# A nanobody on the PaaI thioesterase: side chains against a strand-rich surface

The target is the acyl-coenzyme A thioesterase PaaI from Gammaproteobacteria: MSTNAWDNARLMYARDNCAKQMGIEVIEMGDGFAMLTMTITDAMLNGHQTCHGGQLFTLADTAFAYACNSQGLAAVASGCSIEFLRPGKAGDRLKAVARVRQQGRQTGVYDIEIINQDEKTLALFRGRAHRIGTTLSGEKL

The binder is a nanobody of 115 residues, and its starting sequence was: EVQLVESGGGLVQAGESLRLSCAASGSGKNPVYAGWYRQPPGKQREGVAAIFFDDVRYYAESVKGRFAISKANAKNTVYLQMNSLRPEDTAVYYCKVVQTESSYWGQGTQVTVSS

All structures and all outcomes below, including every effect on binding, are computed: they are presumably reasonable guesses from a structure prediction model, not measured results.

Both chains are numbered sequentially. The site on the target is mostly strand. It mixes oily side chains (Ile27, Phe33, Met35, Val97, Ile115) with acidic ones (Glu28, Glu113) and basic ones (Arg93, Lys95, Arg99). Loop residues such as Gln117 and Glu119 lie at its edge.

Each mutant was compared with the current lead, which at first was the starting sequence. The model could not place that sequence on the target with any certainty, so its contacts were unknown.

## CDR2 and its neighbours

The first mutant carried F52Y + F53Y + E101T. The first two mutations added a hydroxyl to neighbouring aromatic rings in CDR2, and the third removed a negative charge from CDR3. This mutant ranked worse, and the starting sequence remained the current lead. Neither version had a reliable pose, so the contacts cannot explain the result.

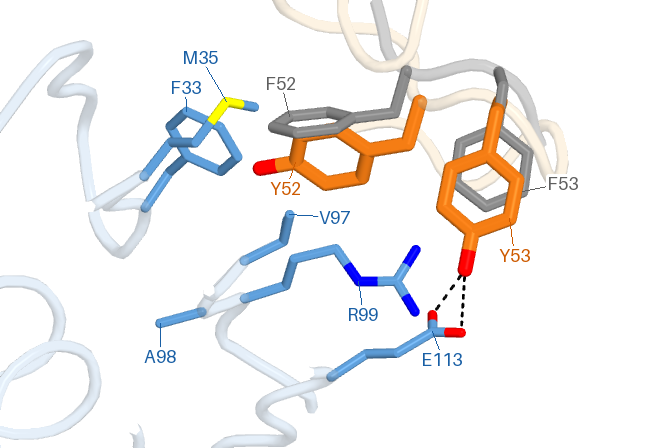
Close-up of F52Y and F53Y, old side chains gray and new ones orange, with target residues including Phe33, Met35, Val97, Arg99 and Glu113 in blue. Here and below, any dashes link polar atoms that lie close in one sampled model; the discussion ignores those that don't recur across predictions.

Next came K29I + D54L, which replaced a positive charge in CDR1 and a negative charge in CDR2 with oily side chains. The predicted effect was negative, and the lead did not change. With no dependable pose before or after, the two mutations cannot be told apart.

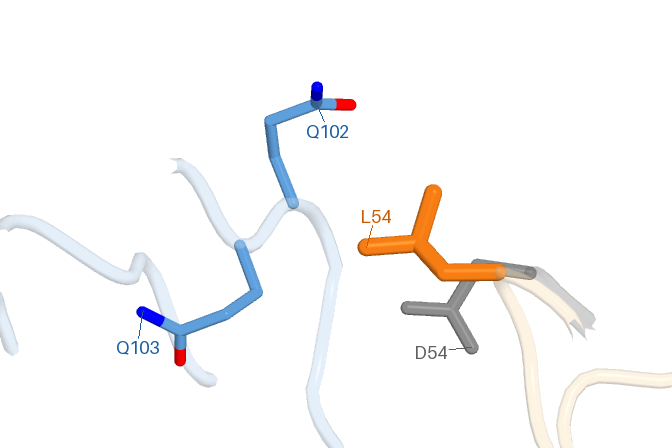
Close-up of D54L, with the old binder laid onto the new pose and target residues Gln102 and Gln103 drawn.

The third mutant, Y58L, exchanged an aromatic residue at the far end of CDR2 for a smaller, aliphatic one. By the model it was less likely to bind, and Tyr58 stayed. The contacts were again uncertain, though losing the ring may have mattered.

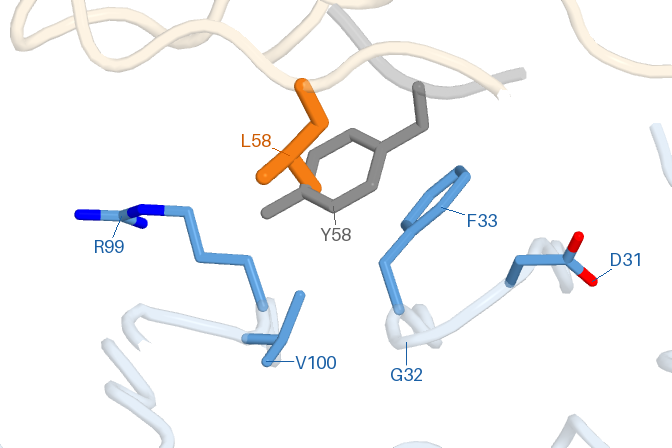
Close-up of Y58L, with target residues Asp31, Gly32, Phe33, Arg99 and Val100 drawn.

## The middle of CDR3

V98I added a single carbon to an oily side chain in CDR3. The mutant ranked far better and became the current lead. The binder now had a readable pose, with Ile98 lying against the target's Glu28 and Met35. The likely benefit was a little more oily surface beside Met35.

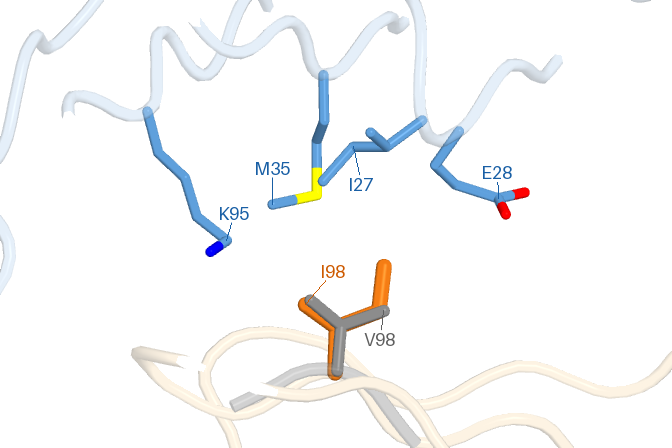
Close-up of V98I, with target residues Ile27, Glu28, Met35 and Lys95 drawn.

S103D introduced a negative charge further along CDR3, where Ser103 had no steady contact with the target. The mutation was predicted to be very harmful, and Ser103 was kept. The model no longer gave a trustworthy pose, so nothing in the contacts accounts for the drop.

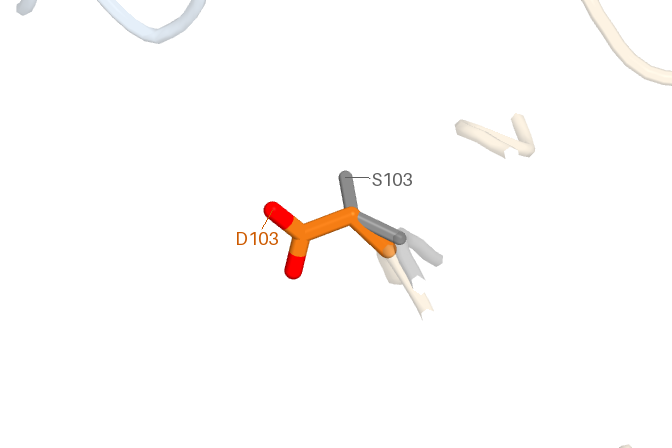
Close-up of S103D, with no target residue near enough to be drawn.

## Between CDR2 and CDR3

Position 58 was then changed again, this time by Y58F. In the lead, Tyr58 rested against the target's Phe33, Arg99 and Val100, and its side chain hydrogen-bonded to the backbone of Val100. Predicted affinity was higher for the mutant, which became the current lead. Phe58 kept all three neighbours but lost the hydrogen bond, which suggests that the ring mattered more here than the hydroxyl.

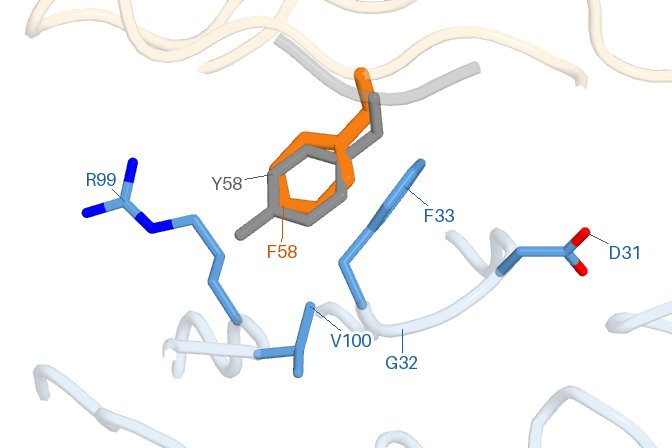
Close-up of Y58F, with target residues Asp31, Gly32, Phe33, Arg99 and Val100 drawn.

E101F put a large aromatic side chain in CDR3 where Glu101 had formed a salt bridge with the target's Arg93 and lain against Gln117. The mutant ranked far worse and was not carried forward. Phe101 touched more residues (Thr37, Arg93, Leu94, Lys95 and Gln117), but Val32, Phe58 and Ile98 each lost a contact elsewhere. Its bulk probably disturbed more than it added.

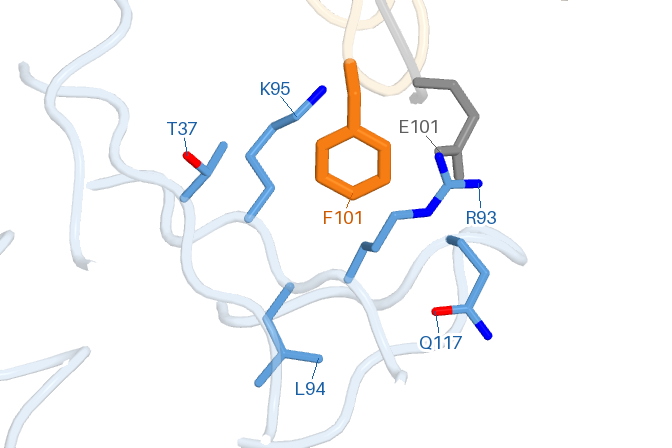
Close-up of E101F, with target residues Thr37, Arg93, Leu94, Lys95 and Gln117 drawn.

F52Q + T100A changed both loops at once. Phe52 had rested against Phe33, Met35, Val97 and Arg99, while the backbone of Thr100 had hydrogen-bonded to Lys95. By the model this mutant was much less likely to bind, and the lead stood. Its pose was no longer reliable. Polar Gln is probably a poor match for so oily a patch, but the share due to T100A is unknown.

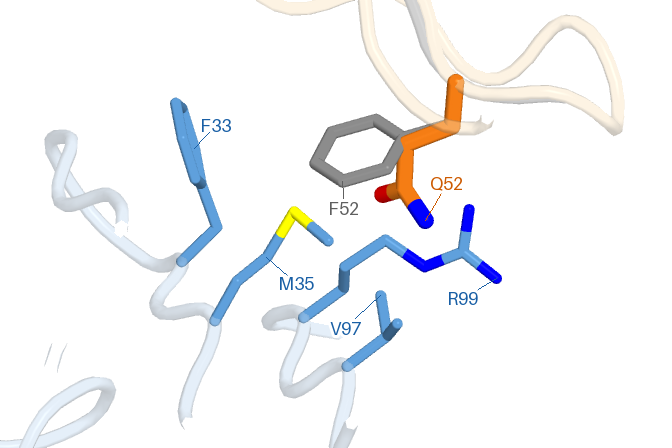
Close-up of F52Q, laid onto the earlier design's pose, with target residues Phe33, Met35, Val97 and Arg99 drawn.

The next mutant combined F53R + Q99K + S102D. Phe53 had made only slight contact with Arg99 and Glu113, the backbone of Gln99 had hydrogen-bonded to Lys95, and Ser102 had touched nothing steadily. The predicted effect was positive, and all three mutations entered the current lead. Arg53 formed a salt bridge with Glu113 and lay against Ile115. Lys99 kept the backbone hydrogen bond, and Asp102 still had no steady contact. Elsewhere, Val56 reached Arg99 and the side chain of Thr100 hydrogen-bonded to the backbone of Gln117, while Glu101 lost its salt bridge with Arg93. The new charge pair at Arg53 is a plausible source of the gain, though the three mutations were not tested separately.

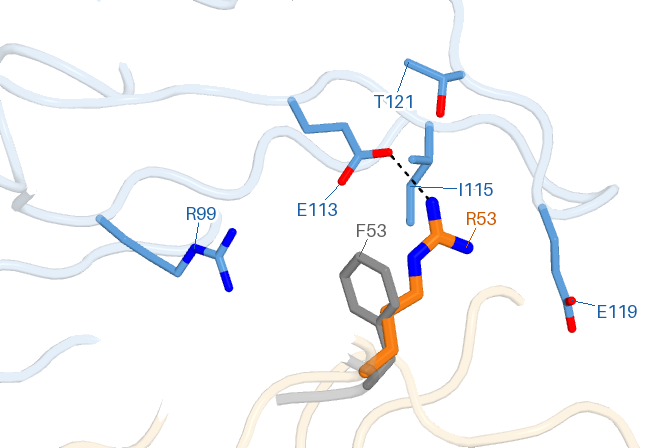
Close-up of F53R, with target residues including Arg99, Glu113, Ile115 and Glu119 drawn.

## CDR1 and its partners

V32L + S103D paired a longer oily side chain in CDR1 with a second test of Asp103. Val32 had rested against Met35 and Ile115, and Ser103 still had no steady contact. The mutant ranked better and became the current lead. Leu32 kept its neighbours and added Lys95, with which Asp103 formed a salt bridge. Opposite charges probably helped, but S103D had looked harmful in an earlier lead, so its value may depend on the surrounding sequence.

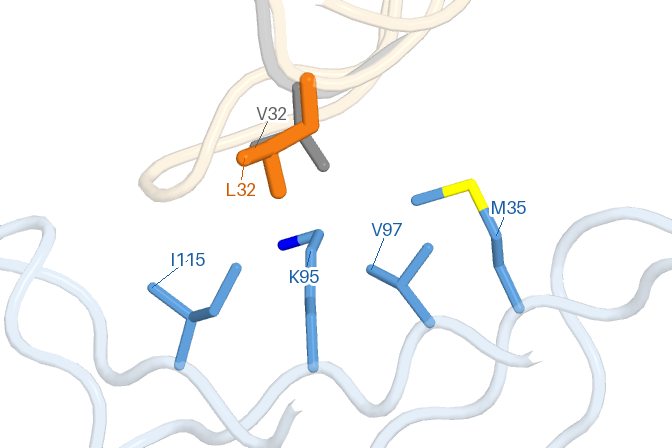
Close-up of V32L, with target residues Met35, Lys95, Val97 and Ile115 drawn.

K29S shortened a CDR1 side chain that lay against the target's Glu119 and removed its charge. The mutation was predicted to be harmless, with no clear change either way, and Lys29 was kept. Ser29 still touched Glu119 and hydrogen-bonded to it, while Asp103 lost its salt bridge with Lys95. The new bond may have offset the losses.

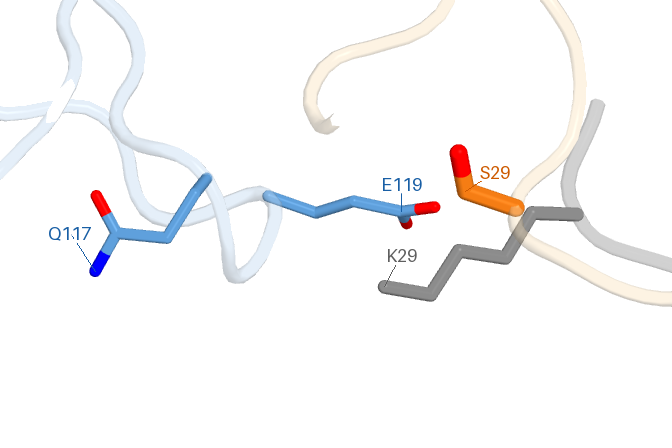
Close-up of K29S, with target residues Gln117 and Glu119 drawn.

Y33R replaced a CDR1 tyrosine that hydrogen-bonded to Glu28 and rested against Glu28, Phe33 and Met35. Predicted affinity was far lower, the pose became unreliable, and Tyr33 stayed. A positive charge might have suited Glu28, but Arg probably could not replace an aromatic ring beside Phe33 and Met35.

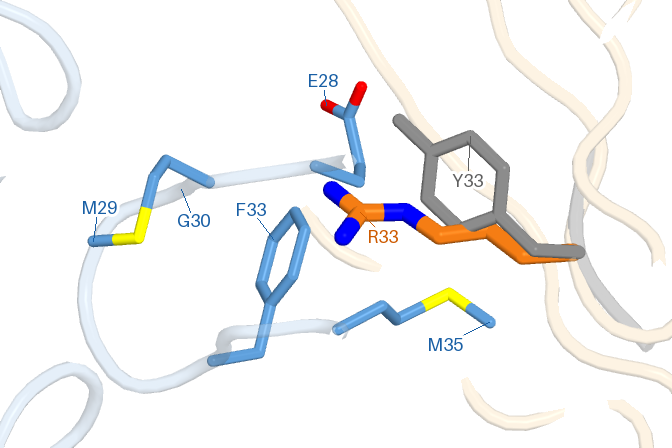
Close-up of Y33R, laid onto the earlier design's pose, with target residues including Glu28, Phe33 and Met35 drawn.

L32Q + D54H + D103S altered all three CDRs. In the lead, Leu32 touched Met35, Lys95 and Ile115, while Asp54 and Asp103 formed salt bridges with Arg99 and Lys95. The combination was predicted to be very harmful and was dropped, again without a dependable pose. It gave up an oily contact and two acidic partners for basic residues, a likely cause as a set, but no single mutation can be blamed.

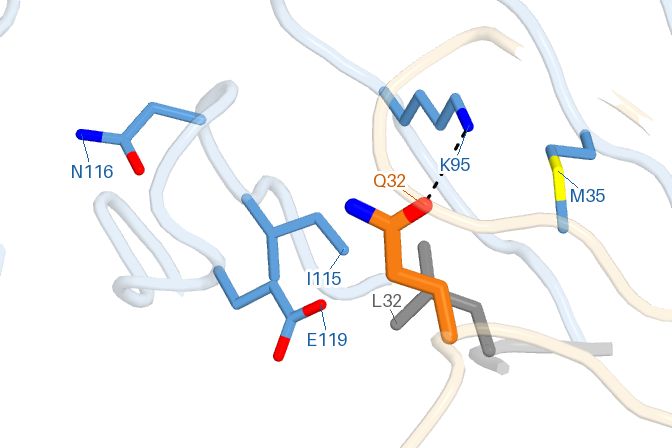
Close-up of L32Q, with target residues including Met35, Lys95, Ile115 and Glu119 drawn.

Y33I + F52R + E101I came next. Tyr33 had its contacts with Glu28, Phe33 and Met35, Phe52 lay against Phe33, Val97 and Arg99, and Glu101 made only passing contact with Arg93, Lys95 and Gln117. This mutant ranked far worse, had no reliable pose, and left the lead unchanged. Two aromatic rings were lost, and Arg52 would have brought positive charge towards Arg99, but the separate effects remain unknown.

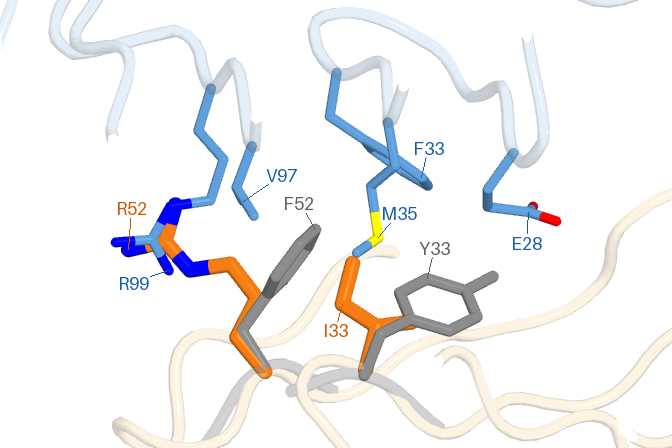
Close-up of Y33I and F52R, laid onto the earlier design's pose, with target residues Glu28, Phe33, Met35, Val97 and Arg99 drawn.

## The far end of CDR2

F58L tested an aliphatic side chain where Phe58 rested against Phe33, Arg99 and Val100. By the model the mutant was much less likely to bind, and Phe58 was retained. Leu58 kept only Phe33, and two contacts elsewhere disappeared: Tyr37's hydrogen bond to Trp6 and Asp103's salt bridge with Lys95. The smaller, non-aromatic side chain probably could not cover the same surface.

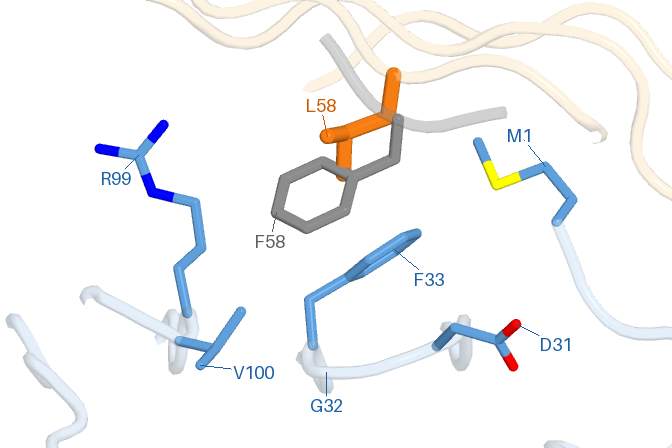
Close-up of F58L, with target residues including Asp31, Phe33, Arg99 and Val100 drawn.

The best design overall was therefore the V32L + S103D mutant, which also carried F53R, Y58F, V98I, Q99K and S102D. It ranked far better than the starting sequence, with a confidently predicted interface: EVQLVESGGGLVQAGESLRLSCAASGSGKNPLYAGWYRQPPGKQREGVAAIFRDDVRFYAESVKGRFAISKANAKNTVYLQMNSLRPEDTAVYYCKVIKTEDDYWGQGTQVTVSS

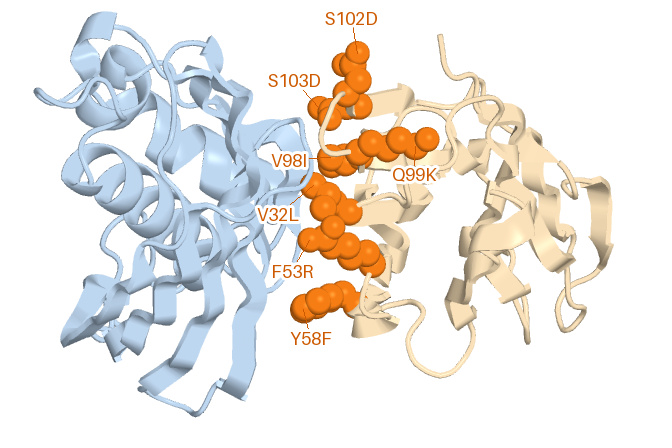
The whole final complex, target pale blue and binder pale orange, with the side chains that differ from the start as orange spheres.

## What this target wants from a binder

The predictions favor aromatic side chains around the target's Phe33. Position 58 did best with Phe, and Leu failed there twice. Tyr33 and Phe52 also appear important: Y33R was harmful alone, while the evidence at position 52 comes only from combined mutants. Near Met35, the predictions favor oily side chains, with Ile at position 98 and probably Leu at 32.

Charge should be matched across the interface. The modelled complex pairs Arg53 with Glu113, Asp54 with Arg99, Asp103 with Lys95, and Lys96 with Glu28. Lys96 was never varied, and the other three changed only in combinations, apart from the early S103D mutant, which ranked far worse. Position 29 seems tolerant of Ser.

The predictions advise against placing polar or positively charged side chains in the oily patch at position 52, a bulky aromatic at 101, or an aliphatic residue at 58.